# Mutating a minibinder against sigma-70

The target is RNA polymerase subunit sigma-70 from Megasphaera, and the sequence here may be just one domain of it.

Target sequence: MTAKEFLNQIRRQEKLLRAVERERDQIRADMLNLKGAKLNERVTGTKQSDLSDAYIRLETYEERVNDEWDRLIGLREQGKKLIATVEDADQQTILYDRYINCMSWEEIAVGMHYSWRHTLRVHGAALQNLKDVI

Starting minibinder, 77 residues: MDKYEELAEIVVAMYFNGLIDKENAQKAIKKVKEGKKKNGTKELKELMEVLFKMLPDDDDGEEIKKEAIEILEELEK

Folding the sequences together gives this model.
Amino acid sequence: MTAKEFLNQIRRQEKLLRAVERERDQIRADMLNLKGAKLNERVTGTKQSDLSDAYIRLETYEERVNDEWDRLIGLREQGKKLIATVEDADQQTILYDRYINCMSWEEIAVGMHYSWRHTLRVHGAALQNLKDVI
Amino acid sequence: MDKYEELAEIVVAMYFNGLIDKENAQKAIKKVKEGKKKNGTKELKELMEVLFKMLPDDDDGEEIKKEAIEILEELEK
């Protein structure tokens, strides 16, 4: 596995975590609406099985969120070790911002006071200085 | 820096990031130079669109396409 392939895996894992968190948040909102309707005794058509199903789904997704967080944390720890092998501070900063902080090229360029194009050139050089991941 | 040079720098950045091969990078640089000399953009735009199809379908590809398209639009003014 190349270093770039591994670093991109970190970005993909963060996107997956964000998606799973959004789904968990939707399930939580649905459950709160069911609880609110039951508490107000205005429930028409709301059933105890609907609320029980929502609790089961929420518990499943909370566990899923925790698992995806653990996976992301592990990938980031490996990524930080890989990035630390790059001696140049600007190259190391760009790698960190891109892959650990998951920033866009424009955000990185603004923060470093680089042009967008110079940011990509420095990133290309940084990739050449990375050691491959087994 | 003029817009032709900016586009050439994007092509070079694509190559150094491993997104296009050397042959396609050299072809694109040649077309940028020809376009600058003759103030022509049609063949350059067509070649850039071929290169865009080679870019990964991810954030890197989309961010690069956006910047290159903006430059091509400025050249057509």

The site lies on the target's helices. It is rich in basic residues (K4, R11, K15, R98, R117 and R121) and has one acidic residue, E106. W105, W116, L120 and L127 provide hydrophobic surface, while N8, H123, G124 and Q128 complete the site.

All structures and outcomes here are computed predictions, and none has been confirmed by experiment. Each mutant is made from the running best, initially the starting design, and compared with it. Mutations are always in the binder.

## 1. E9→W

E9→W, in helix 1, is predicted to impair binding. It trades a negative charge for a bulky aromatic ring. Neither the starting design nor the mutant can be placed reliably on the target, so contacts cannot explain the result. The starting design stays.

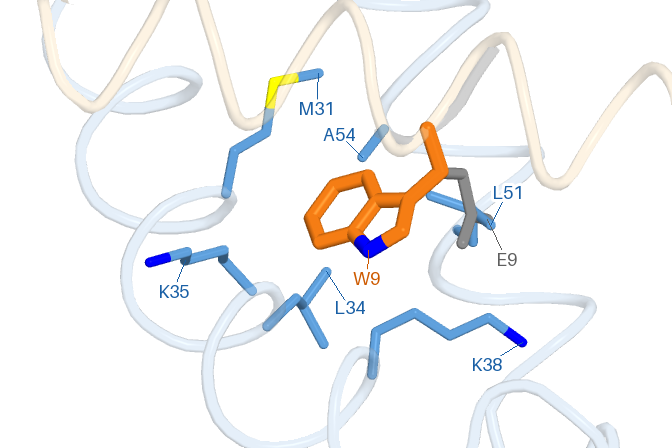
E9→W near target M31, L34 and K35, with the old binder laid onto the new pose; the old side chain is gray, the new one orange and target residues blue. In every panel, a dashed line is a polar contact in that particular model; the discussion ignores those that don't recur across predictions.

## 2. E6→Y

With E6→Y, the modelled interaction gets weaker. This is another acid-to-aromatic swap, one turn earlier in helix 1. The binder's position is again too uncertain for a structural explanation, and the mutation is dropped.

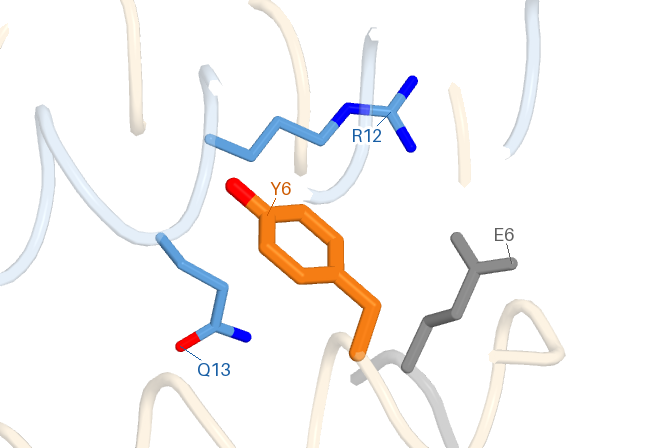
E6→Y near target R12 and Q13, with the old binder laid onto the new pose.

## 3. M1→F

M1→F leaves predicted binding about the same. The phenylalanine sits in the loop at the binder's N-terminus and finds no consistent partner on the target, which may be why it matters little. It is not kept.

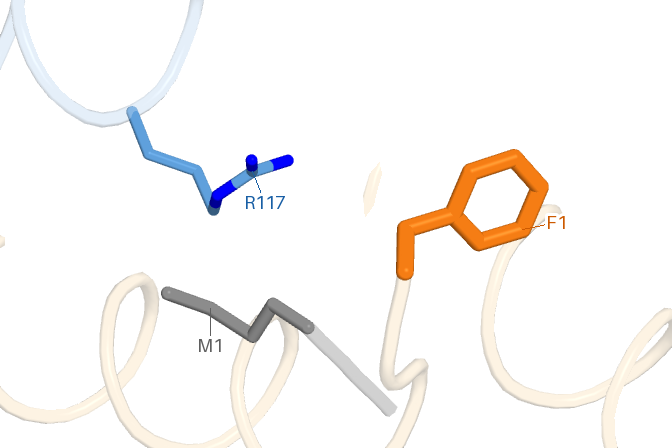
M1→F, shown with target R117.

## 4. E63→M

E63→M, in helix 4, comes out roughly level in the prediction. The flexible, nonpolar methionine lies against target E106 and W116, but those contacts bring no clear benefit. The starting design is still the running best.

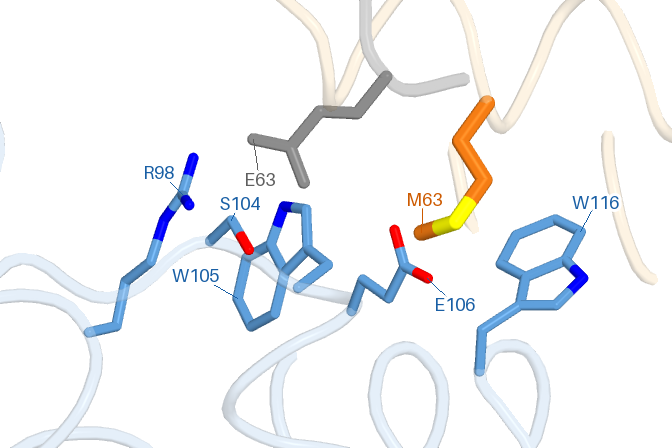
E63→M with target R98, W105, E106 and W116.

## 5. N17→Q and D59→Q

Together, N17→Q and D59→Q are expected to reduce affinity. One lengthens an amide side chain in helix 1, and the other removes a charge from helix 4. There is no dependable pose to interpret, and neither mutation is carried forward.

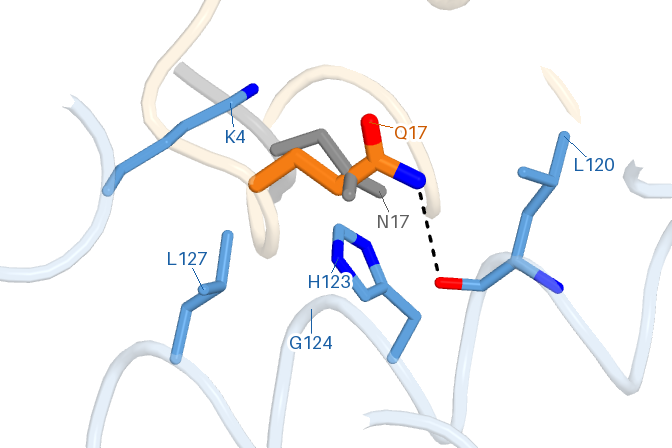
N17→Q with target K4, L120, H123 and G124.

## 6. N17→H and D59→Q

The pair N17→H and D59→Q comes out behind in the prediction. Position 17 now has an imidazole ring, and the binder's placement remains unresolved. The shared D59→Q could account for both this loss and the previous one, but it is not tested alone. The pair is discarded.

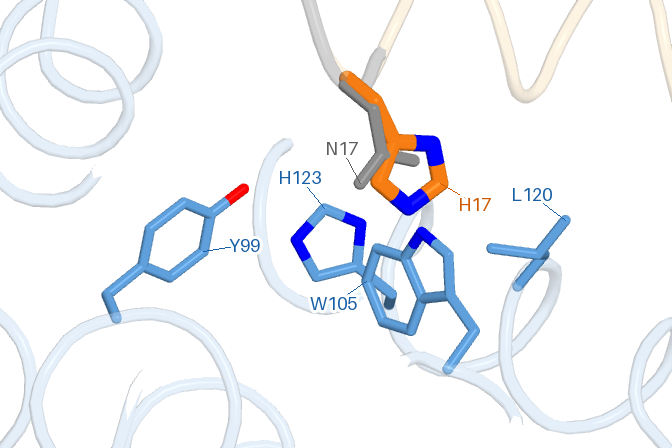
N17→H near target Y99, W105, L120 and H123, with the old binder laid onto the new pose.

## 7. A13→I

A13→I is predicted to improve binding greatly. The binder now takes a well-defined position, with I13 of helix 1 resting against target R117 and L120. Alanine offers only a methyl group, whereas isoleucine can reach both the leucine and the hydrocarbon stem of the arginine. That added nonpolar contact probably anchors the helix. This mutant becomes the running best.

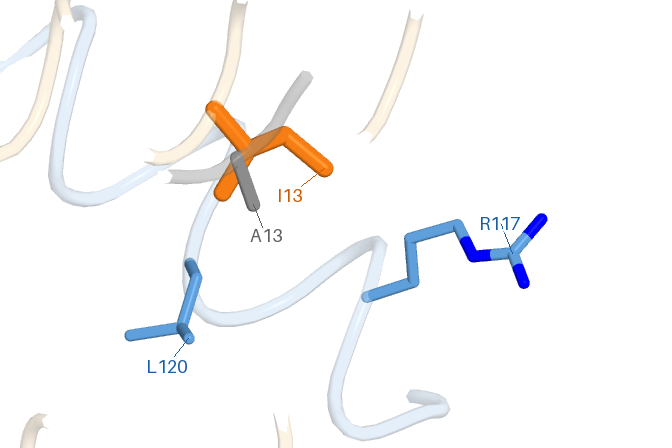
A13→I with target R117 and L120.

## 8. D59→L and D60→Y

The modelled interaction weakens with D59→L and D60→Y in helix 4. Both aspartates form salt bridges with target R98 and hydrogen bonds with target W105, in D59's case to the backbone. In the mutant, L59 only grazes target E106, while Y60 lies against target W105, W116 and L120. The new packing apparently does not repay the lost polar contacts, so both aspartates stay.

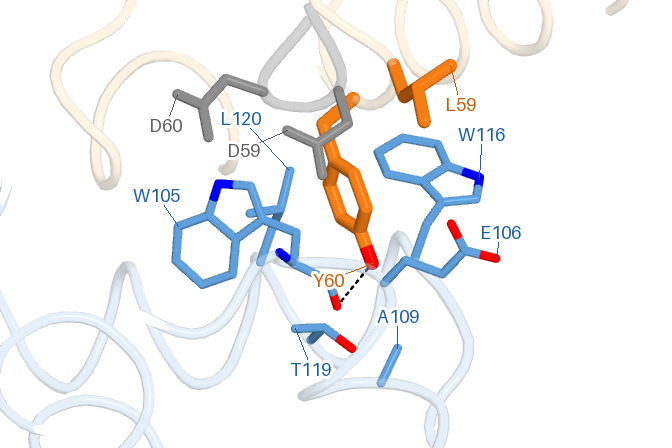
D59→L and D60→Y near target W105, E106, W116 and L120, with the old binder laid onto the new pose.

## 9. E6→Q

E6→Q is expected to reduce affinity. E6 forms a salt bridge with target R117. Glutamine, similar in shape but neutral, still touches that arginine and hydrogen-bonds to it, which suggests that the charge itself is useful. Binder I64 also loses contact with target L120. E6 is retained.

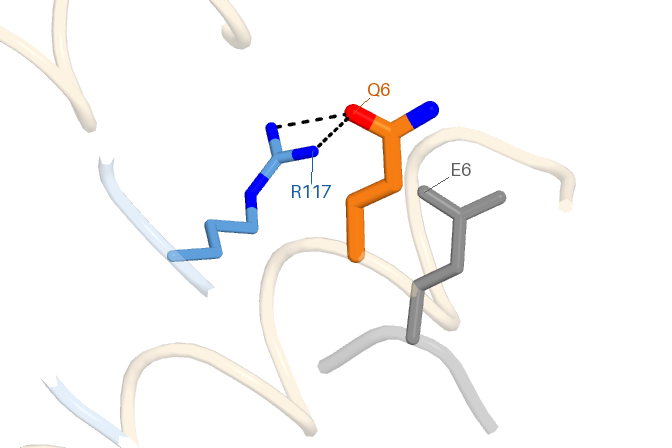
E6→Q with target R117.

## 10. N17→L and I71→W

Combining N17→L with I71→W puts the mutant far behind in the prediction. In the running best, N17 hydrogen-bonds to target H123 and the backbone of target L120, and its own backbone bonds to target K4. I71, in helix 4, merely brushes target R117.

The mutant has no reliable pose and is set aside. Leucine cannot make side-chain hydrogen bonds, and tryptophan may be too bulky at 71, so either or both could be responsible.

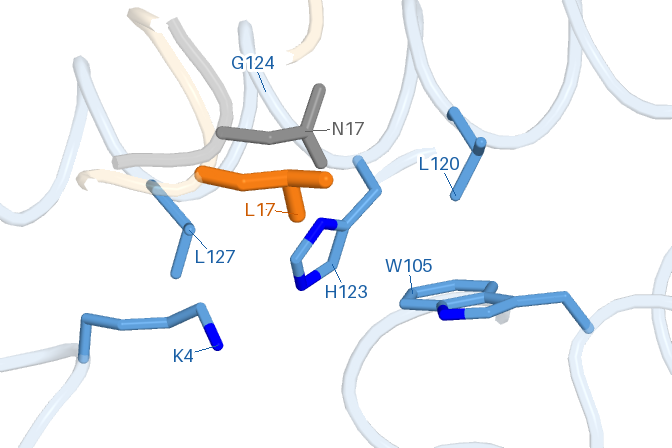
N17→L with target K4, L120, H123 and L127.

## 11. E9→L

E9→L is predicted to impair binding severely. E9 forms salt bridges with target R117 and R121. Leucine cannot pair with either charge, and the binder no longer settles into a clear position. The glutamate, which is kept, seems to help hold helix 1 in place.

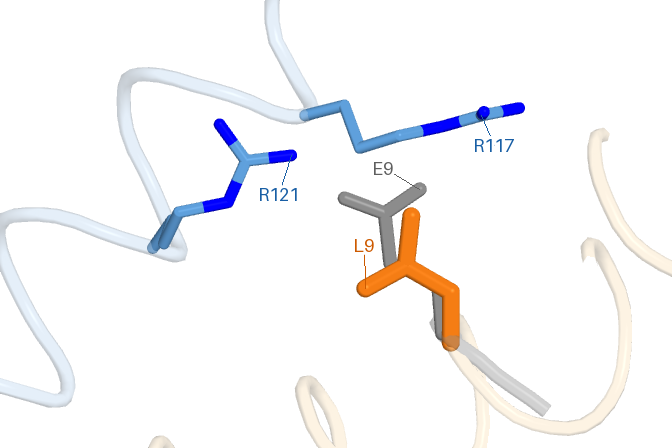
E9→L with target R117 and R121, the mutant laid onto the earlier design's pose.

## 12. E67→V

With E67→V in helix 4, the modelled interaction gets much weaker. E67 lies against target W116, hydrogen-bonds to it and forms a salt bridge with target R117. Valine keeps only the packing against W116. Other contacts shift too, with binder D59 exchanging target R98 for K15. A short, β-branched residue may serve poorly here, having less reach, no polar tip and a low preference for helices. The mutation is dropped.

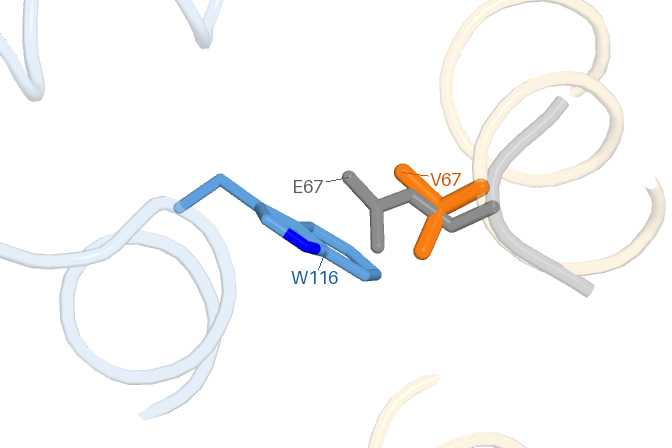
E67→V beside target W116, with the old binder laid onto the new pose.

## 13. E67→K

E67→K is expected to enhance affinity. Lysine preserves the packing against target W116, while the salt bridge switches from target R117 to E106. A long, charged side chain can apparently lie along the ring and reach a partner of either sign.

Helix 1 also adjusts: binder I13 meets target W116, and binder F16 meets target R121. Some contacts go, including the bridge from binder D59 to target R98, so the gain may reflect the whole rearrangement. K67 joins I13 in the running best.

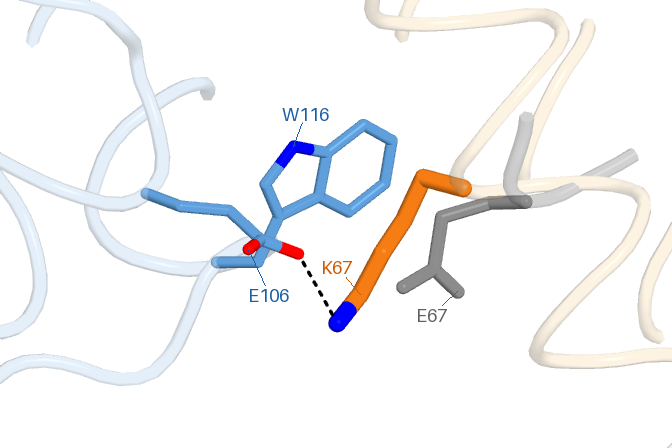
E67→K with target E106 and W116, the old binder laid onto the new pose.

## 14. E63→T and K67→R

Predicted binding falls sharply with E63→T and K67→R. E63 forms salt bridges with target R11 and R98, sits against target S104 and W105, and hydrogen-bonds to the W105 backbone. The shorter threonine only skims target W105, W116 and L120. R67 stays against target W116 but lacks the bridge to E106. The sparse contact at 63 is a plausible cause, though this mutant cannot separate the two changes. Neither is kept.

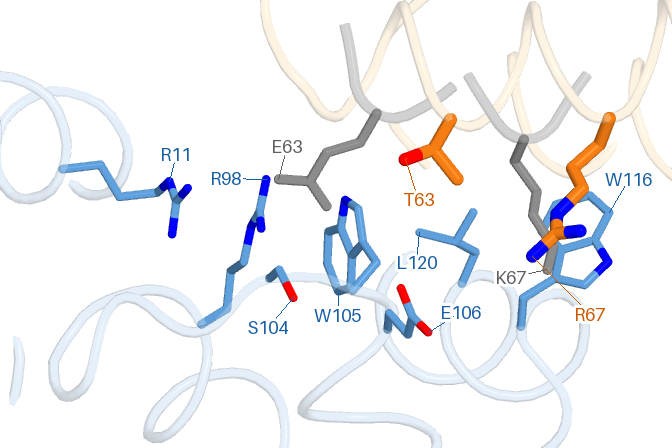
E63→T and K67→R with target R11, R98, W105, E106 and W116.

## 15. D59→N

D59→N comes out far behind in the prediction. In the running best, D59 nestles against target R11 and K15 and forms salt bridges with both. Asparagine is nearly the same size, yet it hardly touches them. This points to negative charge as the feature that matters, although binder I13 and F16 also lose contacts. D59 stays.

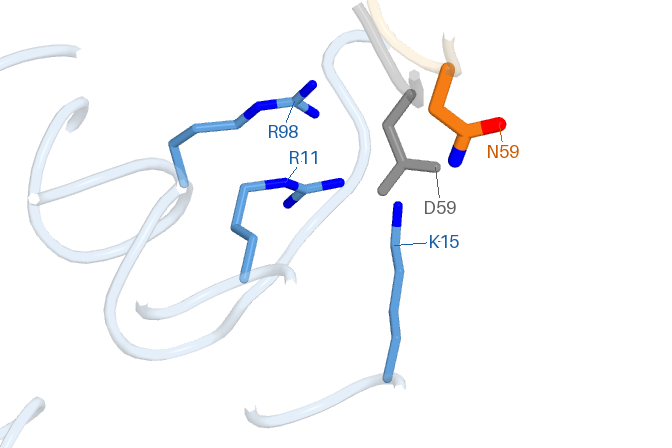
D59→N with target R11, K15 and R98.

## 16. I10→T and E63→Y

With I10→T and E63→Y, the modelled interaction gets stronger. In helix 1, I10 has no consistent target contact, whereas T10 touches target W116. Y63 gives up the glutamate's salt bridges and spreads its ring against target W105, E106, W116 and L120, a largely hydrophobic patch that should suit an aromatic residue.

Binder D59 regains target R98, perhaps making up for the missing acid, while binder F16 loses its contacts with target R121 and G124. Neither mutation can be credited alone, and both enter the running best.

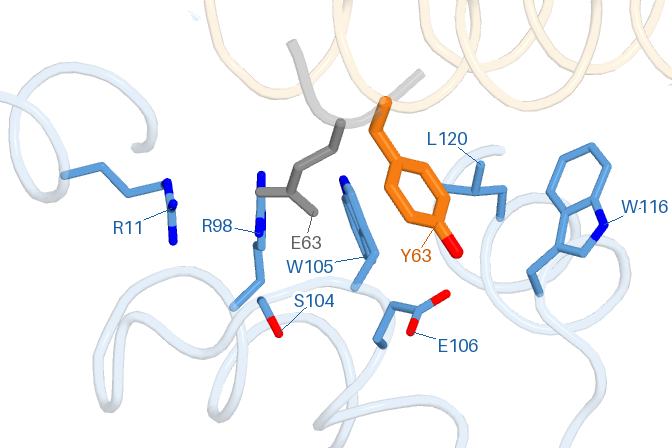
E63→Y with target R98, W105, E106, W116 and L120.

## 17. D59→E

D59→E makes little difference to expected affinity. Glutamate forms the same salt bridges as aspartate, with target R11, K15 and R98. These flexible partners presumably accommodate the extra methylene group. Taken with D59→N, this suggests that charge matters more than exact length. The running best keeps D59.

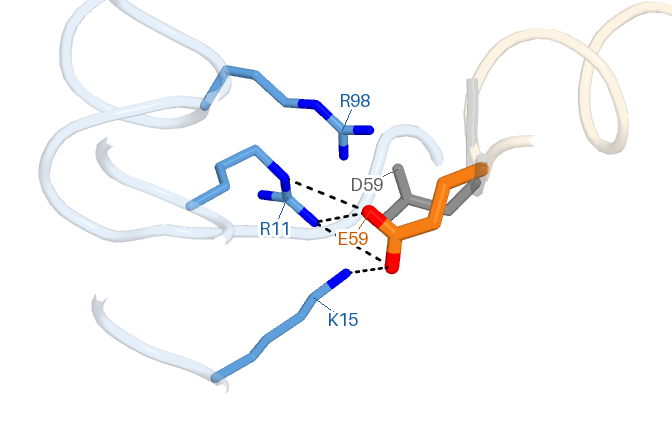
D59→E with target R11, K15 and R98.

## 18. K67→R

K67→R, now alone, leaves predicted binding essentially unchanged, and K67 stays. Arginine lies against target W116 without the salt bridge to target E106, so that bridge appears dispensable when the side chain remains long and positive. The result also casts suspicion on E63→T in mutant 14, although the surrounding sequence has since changed.

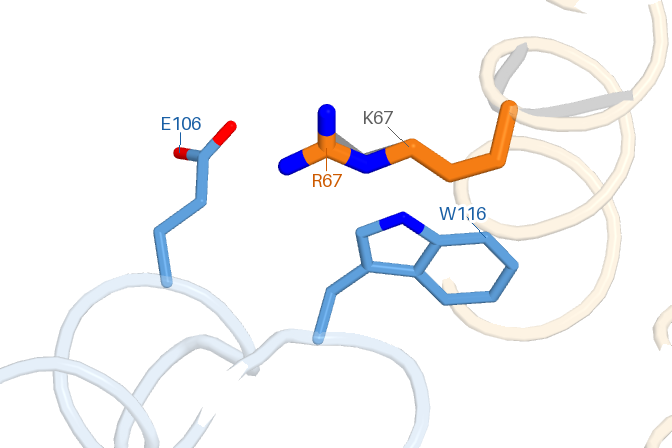
K67→R with target E106 and W116.

## 19. E9→W

E9→W, made this time on the current running best, is expected to reduce affinity greatly. Tryptophan leans on target R117 but loses the salt bridges to R117 and R121. Packing also disappears between binder E6 and target R117, and between binder I13 and target R121. As with leucine, hydrophobic bulk seems no substitute for the acid, and E9 is retained.

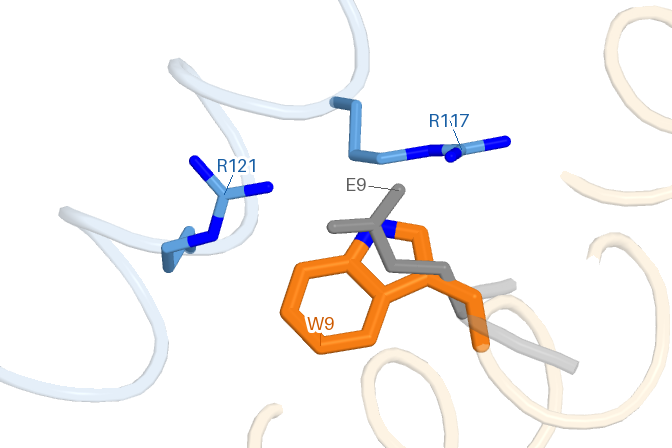
E9→W with target R117 and R121.

## The best design

Mutant 16 is the overall best, carrying I10→T, A13→I, E63→Y and E67→K. It comes out far ahead of the starting design in the prediction, with a confidently modelled interface formed by helices 1 and 4.

Final sequence: MDKYEELAETVVIMYFNGLIDKENAQKAIKKVKEGKKKNGTKELKELMEVLFKMLPDDDDGEYIKKKAIEILEELEK

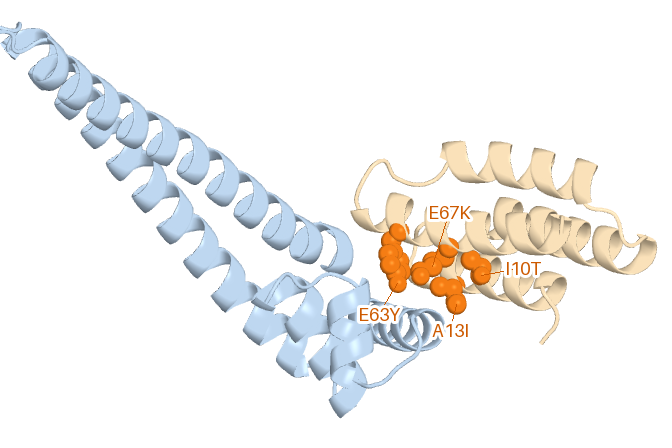
The whole final complex, with the target pale blue, the binder pale orange and the side chains that differ from the start as orange spheres.

## What this target wants from a binder

The predictions favor a hydrophobic center flanked by acids. On binder helix 1, isoleucine at 13 packs against target R117 and L120 and gives the only large gain from a single mutation. Glutamate at 6 pairs with target R117, and glutamate at 9 with both R117 and R121. Asparagine at 17 supplies hydrogen bonds to target H123 and the L120 backbone, though its contribution is never isolated.

On binder helix 4, the predictions favor either acid at 59, facing target R11, K15 and R98, and probably aspartate at 60. Position 67 does best with a long, positive side chain, lysine or arginine, along target W116. Tyrosine at 63 covers the target's two tryptophans and L120, and is favored in combination with threonine at 10.

The changes to avoid are those that remove the charge at binder positions 6, 9 or 59, or put a short, branched residue at 67 and probably at 63. Added hydrophobic bulk can help predicted binding near target L120, but it is costly in place of the acid at binder position 9.